The starting design was a nanobody (VHH) modelled against a Tudor domain-containing protein from Clytia hemisphaerica, where it lay across a surface made mostly of β-strands. Binding was never measured; all structures and outcomes described here were computed predictions.

Target sequence: MLKNGEHVAAIWLQDDGTYSWYLGVICDVYGDHANVSYLKQTDKVGVHWVFPEEVEVQQTSFEQIMASGFEVKYTQSGVRIRCSIEKAFAEELSN

Starting nanobody sequence: QVQLVESGGGLVQPGRSLRLSCAASGYTIRYEPVAWYRQAPGKQRELVASIFSDGTTLYADSVKGRFTISRDNGKNTVYLQMNSLKPEDTAVYYCNVIARNYWGQGTQVTVSS

Folding the sequences together gives this model.
């Protein structure tokens, strides 16, 4: 089940009418939604992400959550924490 | 109201140890990614160590092998065990709940003869 600290991929409707997915971390879980802190994508394919300088926490319906509990790798680069997910998984989410 | 309180700092001689604590109230940090940063006067804040929901830990090269980050989810607390302290470890140490960017007020560590 969804719980704090777990990674999610969540879908959002964009201004141009298309959907995009975003990597996030669950902060709080409720009956039908979670508060999710979203990372910032740093590549074109959705493999590489960082925690943004300004936190972006959004209420996210469970229906928006495409995937959860998948492996995320962390590395440290100076003062930044970098995150990555497997390329094949990122490509799958984009289809 | 969310509060992070760092404690355990002090004045110690080189080669000694200190254990810092970061206790959270008003927010559960169980399984949350948490980091320790430090900042010496006139310097940029430096990422020291981090711990993630799956237990993965990361360390700055300057502290690797000497510092250990850990947590006690039952006490809503994250720790930094600092061994073999050097004068260059002198700084204010802050804990940070990464996903929410919550910060504590800091605890001073001074390593000096």

Residues were numbered sequentially along each chain, not by an antibody scheme. In the binder's CDR3, I98 rested on target F51 and I81, and A99 met target V25 while hydrogen bonding through its backbone to S37. Binder R100 formed a salt bridge with target D28, and binder N101 lay against target V55. From CDR2, F52 and L58 flanked target Y74, and S53 hydrogen bonded to the backbone of target G5. Framework residues Y37 and L47 added hydrogen bonds to target V79 and Q76, respectively. Each substitution was made in the binder and judged against the running best, initially this design.

R100F put an aromatic ring in place of the CDR3 arginine that lay along target C27 and V57 and paired with D28. The variant was predicted to leave the binder far less able to bind the target. It could not be placed on the target with confidence, probably because phenylalanine offered neither the charge nor the flexible reach to engage the aspartate.

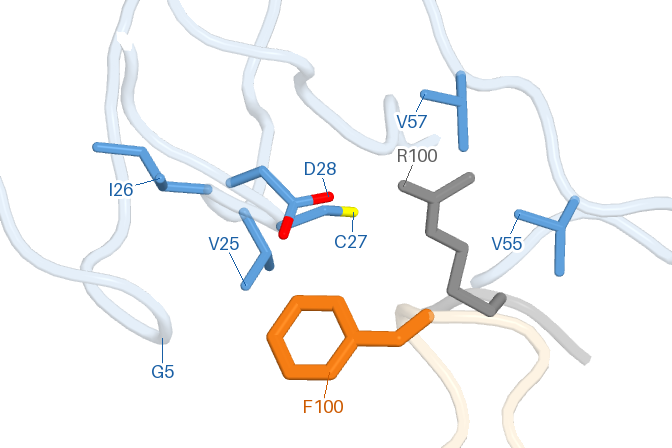
R100F near target G5, V25, I26, C27, D28, V55 and V57, with the old side chain gray, the new one orange and target residues blue. Each close-up shows one of several predicted models, with close polar atoms joined by dashes; only those that persist from model to model count as bonds in the text.

E32Y replaced a CDR1 glutamate that only grazed target N4, G5, I26 and C27. In the model, the substitution appeared strongly detrimental to binding. No reliable arrangement of the complex emerged, which suggested that a large, rigid ring did not fit beside these residues.

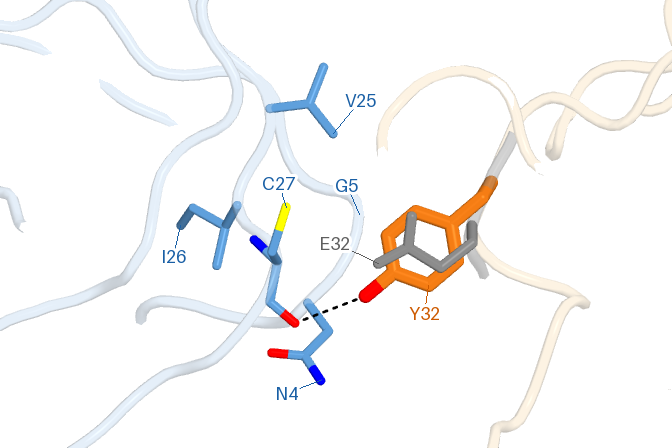
E32Y beside target N4, G5, V25, I26 and C27.

F52L exchanged the CDR2 phenylalanine, which leaned on target Y74 and I81, for a smaller aliphatic residue. For predicted binding to the target, F52L was highly detrimental. The binder's position became uncertain, so the cause could not be traced, although hydrophobic character alone seemed insufficient at this site.

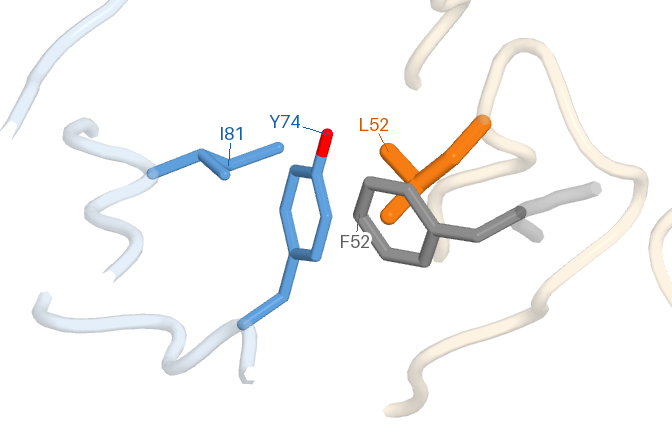
F52L with target Y74 and I81.

L58V shortened the CDR2 side chain that covered target Y74 and T75. This variant was expected to be less able to bind the target. The model gave no dependable placement for it. Valine, which branches closer to the backbone, may have fallen short of the target strand.

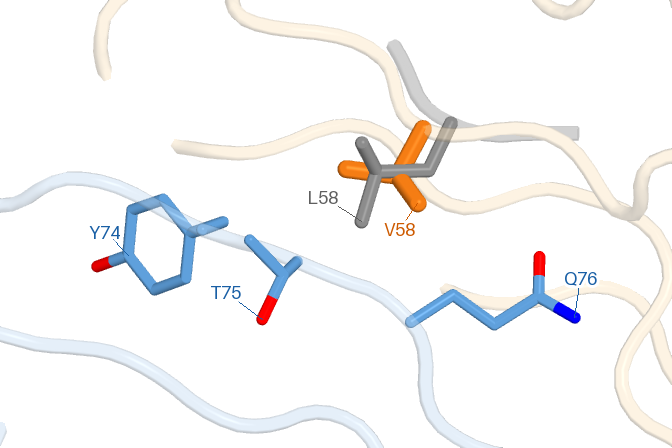
L58V alongside target Y74, T75 and Q76.

Y27H changed a CDR1 tyrosine that made glancing contact with target C27 and D28. It appeared inconsequential for modelled binding and was not kept. Histidine stayed in faint contact with target D28, consistent with a peripheral position where neither ring contributed much.

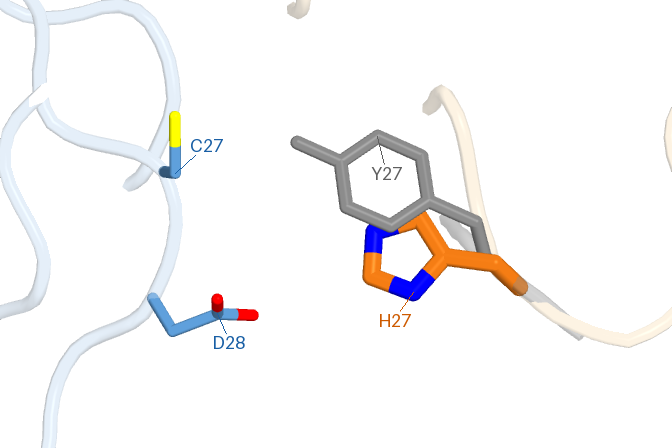
Y27H near target C27 and D28.

Y31G removed the side chain of a CDR1 tyrosine that brushed target N4 and G5. For computed binding, Y31G was beneficial, and the variant became the running best. Glycine brushed the same residues, so the contacts did not explain the gain. Less bulk or greater backbone freedom may have let the loop settle more comfortably.

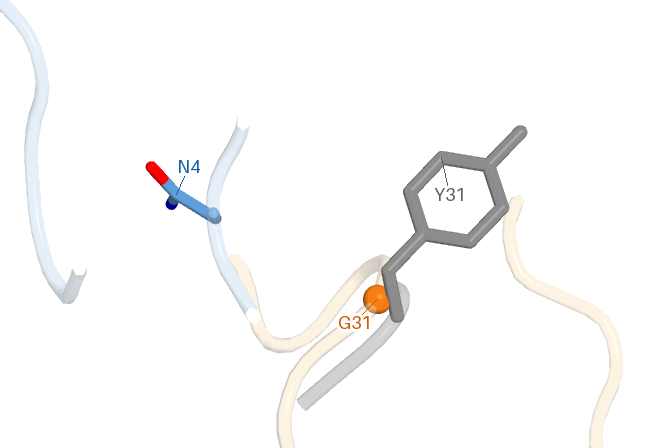
Y31G next to target N4.

F52I, made with Y31G in place, substituted a β-branched side chain for the ring that met target Y74 and I81. The variant was predicted to be better able to bind the target and became the running best. Isoleucine kept Y74 but gave up I81, and binder L47 moved off target V79. Meanwhile, binder E32 settled against target G5 and C27, and binder P33 against target Y74. A compact residue may have allowed CDR1 to approach more closely. The contrast with leucine pointed to shape, although leucine had been tested without Y31G.

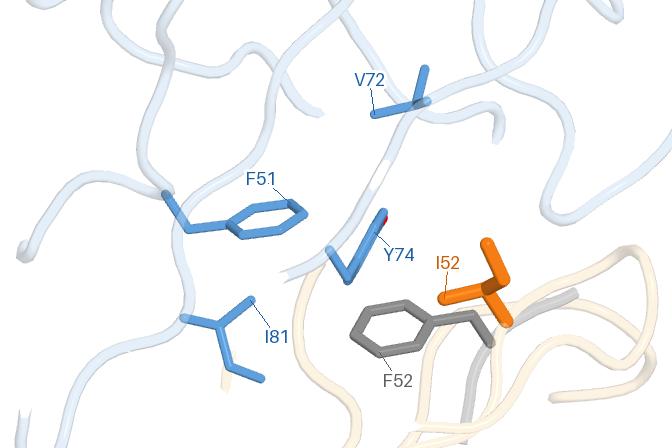
F52I among target F51, V72, Y74 and I81.

L58N introduced a polar amide for the leucine, which in the running best lay against target T75 and Q76. It appeared detrimental to predicted binding. Asparagine hydrogen bonded to the backbone of target Y74, and the backbone of binder L47 gained a hydrogen bond to target Q76. These bonds presumably did not repay the loss of nonpolar packing and the cost of desolvating an amide.

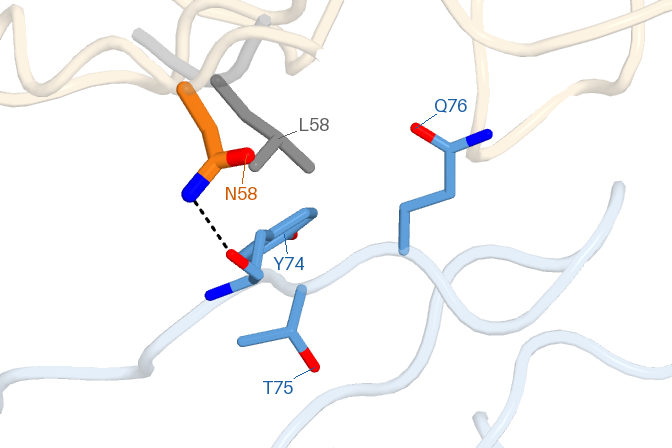
L58N with target Y74, T75 and Q76.

E32L removed the charge from the glutamate now seated against target G5 and C27. For binding as modelled, E32L was neutral, and glutamate was retained. Leucine touched the area only lightly, and binder P33 lost target V25. However, binder L47 gained contacts with target Q76 and V79, as did binder N101 with target V55. Gains and losses may have cancelled, and the charge seemed dispensable.

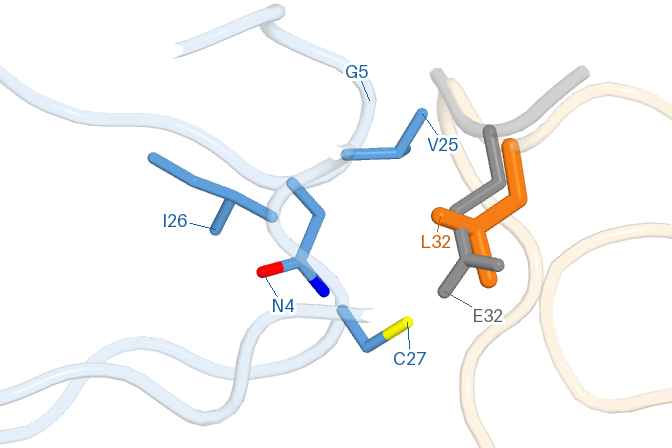
E32L beside target N4, G5, V25, I26 and C27.

R100T placed a short, uncharged residue where arginine had spanned target C27 and V57 and bridged to D28. The variant was computed to be less able to bind. Threonine held only C27, while binder E32 and P33 slipped from target C27 and V25, respectively. As with phenylalanine, the likely deficit was the long, positively charged side chain.

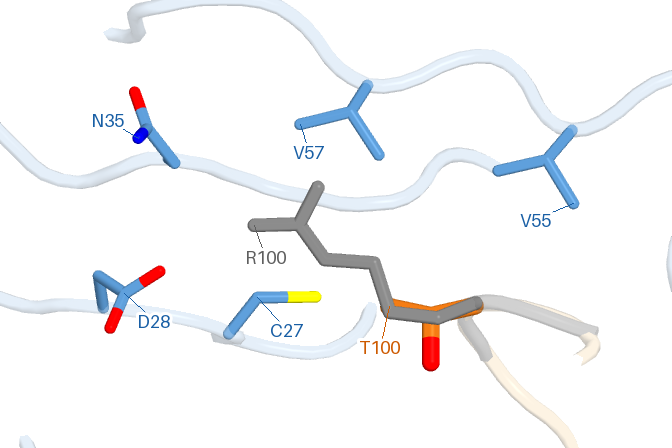
R100T among target C27, D28, N35, V55 and V57.

N101D added a negative charge at a CDR3 position that by then only skimmed target E53 and V55. It appeared severely detrimental to binding in the prediction. Aspartate kept a marginal contact with V55, and binder E32 came away from target G5. Repulsion from target E53 was a plausible reason why so similar a shape fared so differently.

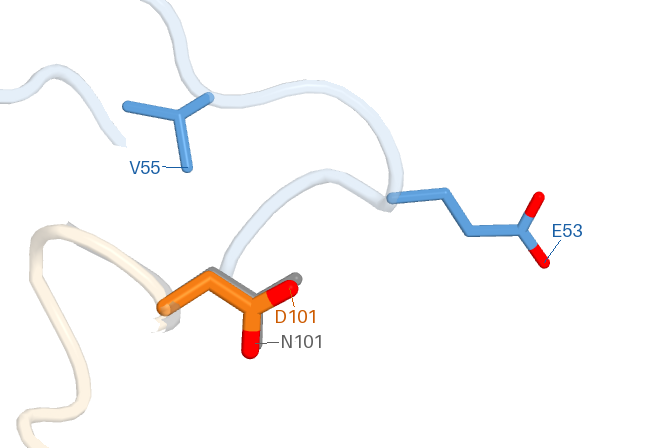
N101D near target E53 and V55.

L58F enlarged the leucine lying on target T75 and Q76 to an aromatic residue. For expected binding to the target, L58F was strongly detrimental. The ring rested on target Y74 instead, and binder E32 lost its hold on target G5 and C27. Together with the valine and asparagine results, this suggested that the strand suited leucine in both size and nonpolar character.

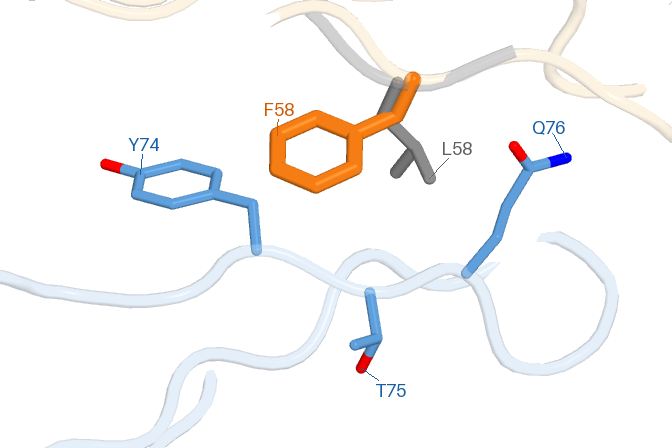
L58F alongside target Y74, T75 and Q76.

P33F replaced the CDR1 proline that sat against target V25 and Y74. The variant was predicted to leave the binder much less able to bind. Phenylalanine additionally reached target G5 and F51, and binder L47 and R100 gained hydrogen bonds. Yet binder E32 lost its packing, and binder A99 parted from target V25. The ring probably won its contacts by displacing its neighbours, and the loop also lost the rigidity of proline.

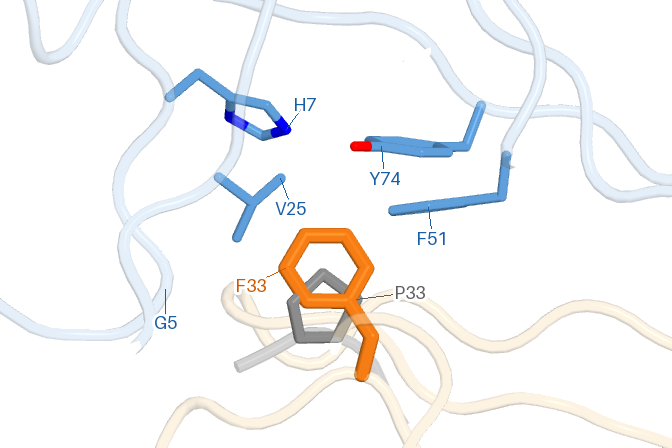
P33F among target G5, H7, V25, F51 and Y74.

T28Q lengthened a polar CDR1 residue that scarcely reached target N4. It appeared to have no real consequence for computed binding and was not carried forward. Glutamine made the same slight contact, as might be expected of a side chain facing mostly solvent.

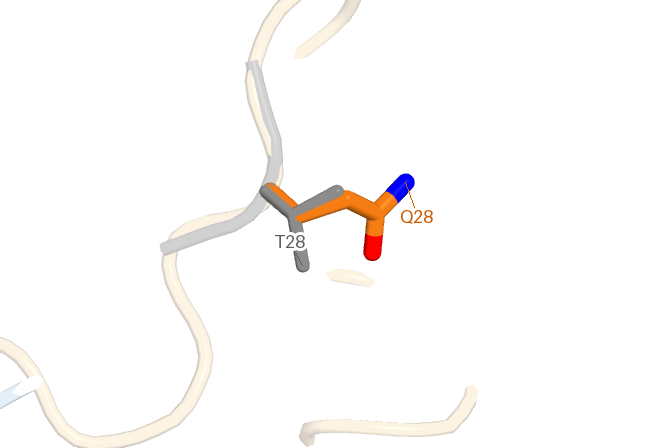
T28Q, with no target residue close enough to be drawn.

A99V added bulk to the CDR3 alanine that touched target V25 and bonded through its backbone to S37. For modelled binding, A99V was highly detrimental. Valine kept both interactions and also pressed on target C27, S37 and F51. Elsewhere, binder L47 gained a hydrogen bond to target Q76, but binder L58 lost its packing there and binder E32 left target G5 and C27. The extra methyl groups may have wedged the surfaces apart.

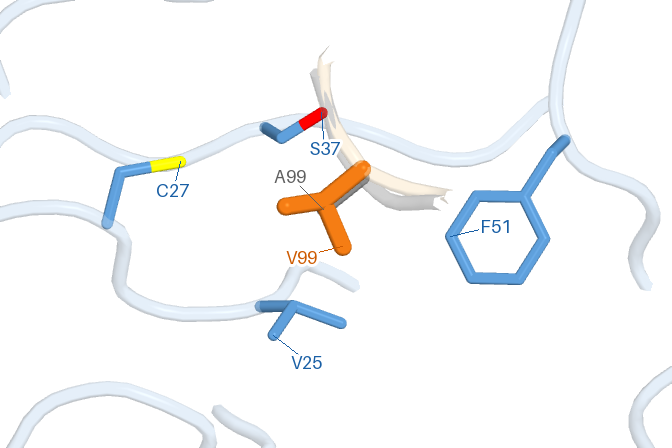
A99V with target V25, C27, S37 and F51.

I98F introduced a ring at the CDR3 position that nestled against target F51 and I81. This variant was expected to be far less able to bind the target. No trustworthy binding geometry was obtained. The hydrophobic patch possibly accommodated a branched aliphatic group but not a longer, flat one.

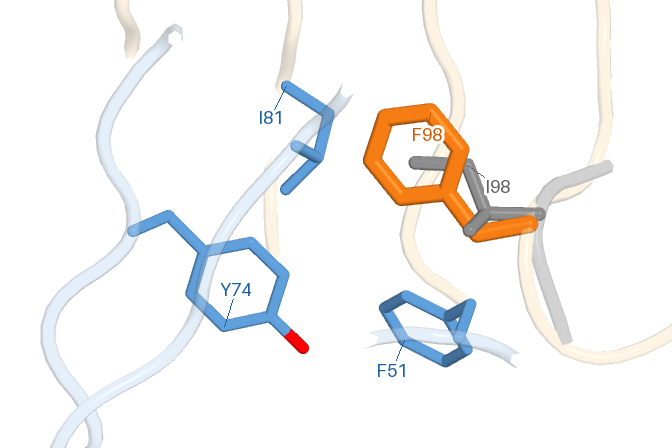
I98F near target F51, Y74 and I81.

G31H gave a side chain to the CDR1 glycine, which lay in light contact with target N4 and G5. It appeared very detrimental to predicted binding. Histidine merely skirted target K3, N4 and G5, while binder E32 lost target G5 and C27 and binder L58 lost target Q76. In line with Y31G, a ring here seemed to hinder the seating of other residues.

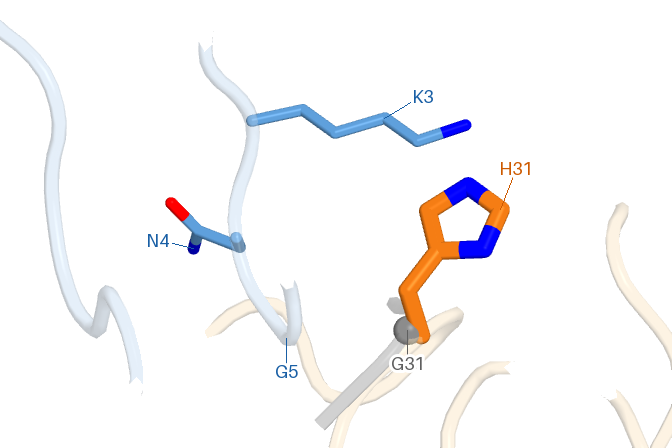
G31H beside target K3, N4 and G5.

A35V enlarged an alanine at the end of CDR1 that was just within reach of target I81. For binding to the target, A35V was computed to be detrimental. Valine made no firmer contact with I81, and binder R100 traded its packing on target V57 for a hydrogen bond to the backbone of target C27. The effect was probably indirect, through a small shift of the binder.

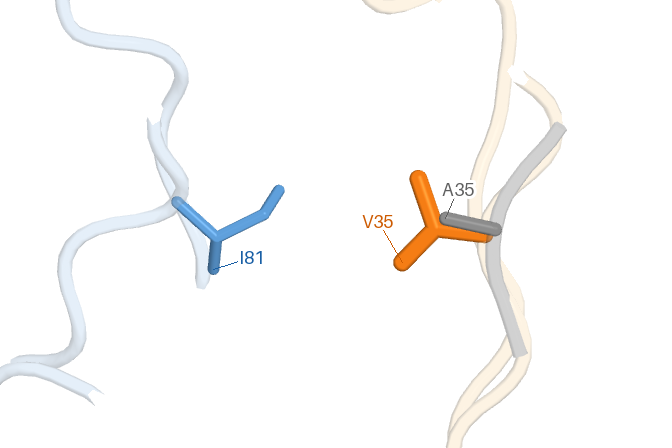
A35V with target I81.

A35G stripped the methyl group from the same alanine at the edge of target I81. The variant was predicted to leave the binder far less able to bind. Glycine had no persistent contact with the target. Although binder L47 gained a hydrogen bond to target Q76, binder E32 lost target G5 and C27, and binder L58 lost target T75. Since valine was also unfavorable, alanine may have been the size that best supported the surrounding structure.

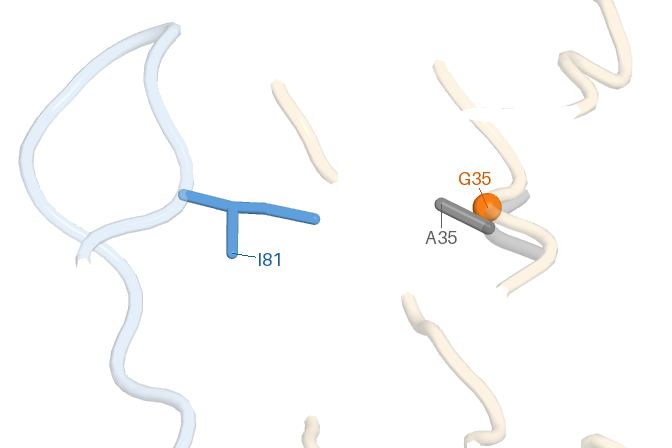
A35G with target I81.

The best design overall carried Y31G and F52I. It was predicted to bind far better than the starting design, and its interface was modelled with moderate confidence.

Final nanobody sequence: QVQLVESGGGLVQPGRSLRLSCAASGYTIRGEPVAWYRQAPGKQRELVASIISDGTTLYADSVKGRFTISRDNGKNTVYLQMNSLKPEDTAVYYCNVIARNYWGQGTQVTVSS

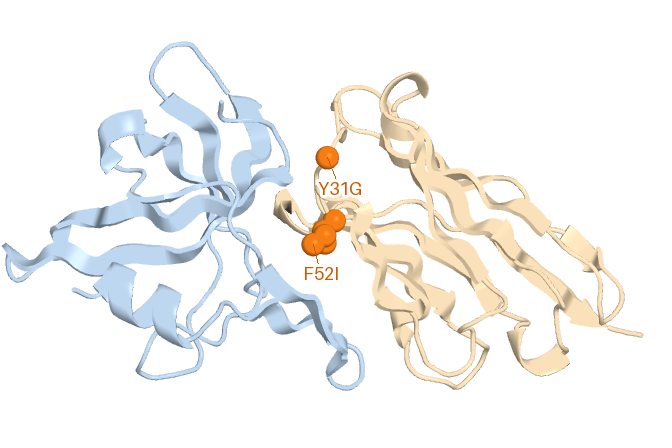
The final complex, with the target pale blue, the binder pale orange and the side chains that differ from the start as orange spheres.

Taken together, the predictions favored a binder that fitted closely to the target's strands with mostly compact side chains. In CDR3, this meant isoleucine at 98 against target F51 and I81, alanine at 99 against target V25 with its backbone bonded to S37, and arginine at 100 reaching over target C27 and V57 to pair with D28. In CDR2, they favored isoleucine at 52 on target Y74 and leucine at 58 on target T75 and Q76. Binder S53 and L47 also supported the interface but were never varied. In CDR1, the preferred residues were glycine at 31, glutamate or leucine at 32, proline at 33 against target V25 and Y74, and alanine at 35. Peripheral binder positions 27 and 28 tolerated the substitutions tried.

The predictions disfavored aromatic rings at binder positions 31, 32, 33, 58, 98 and 100, leucine at 52, and shorter or polar replacements at 58. They also weighed against losing the arginine at 100, placing an acid at 101 near target E53, and resizing the alanine at 35 or enlarging that at 99. New contacts at a substituted residue were a poor guide to predicted binding when they came at the expense of packing elsewhere in the interface.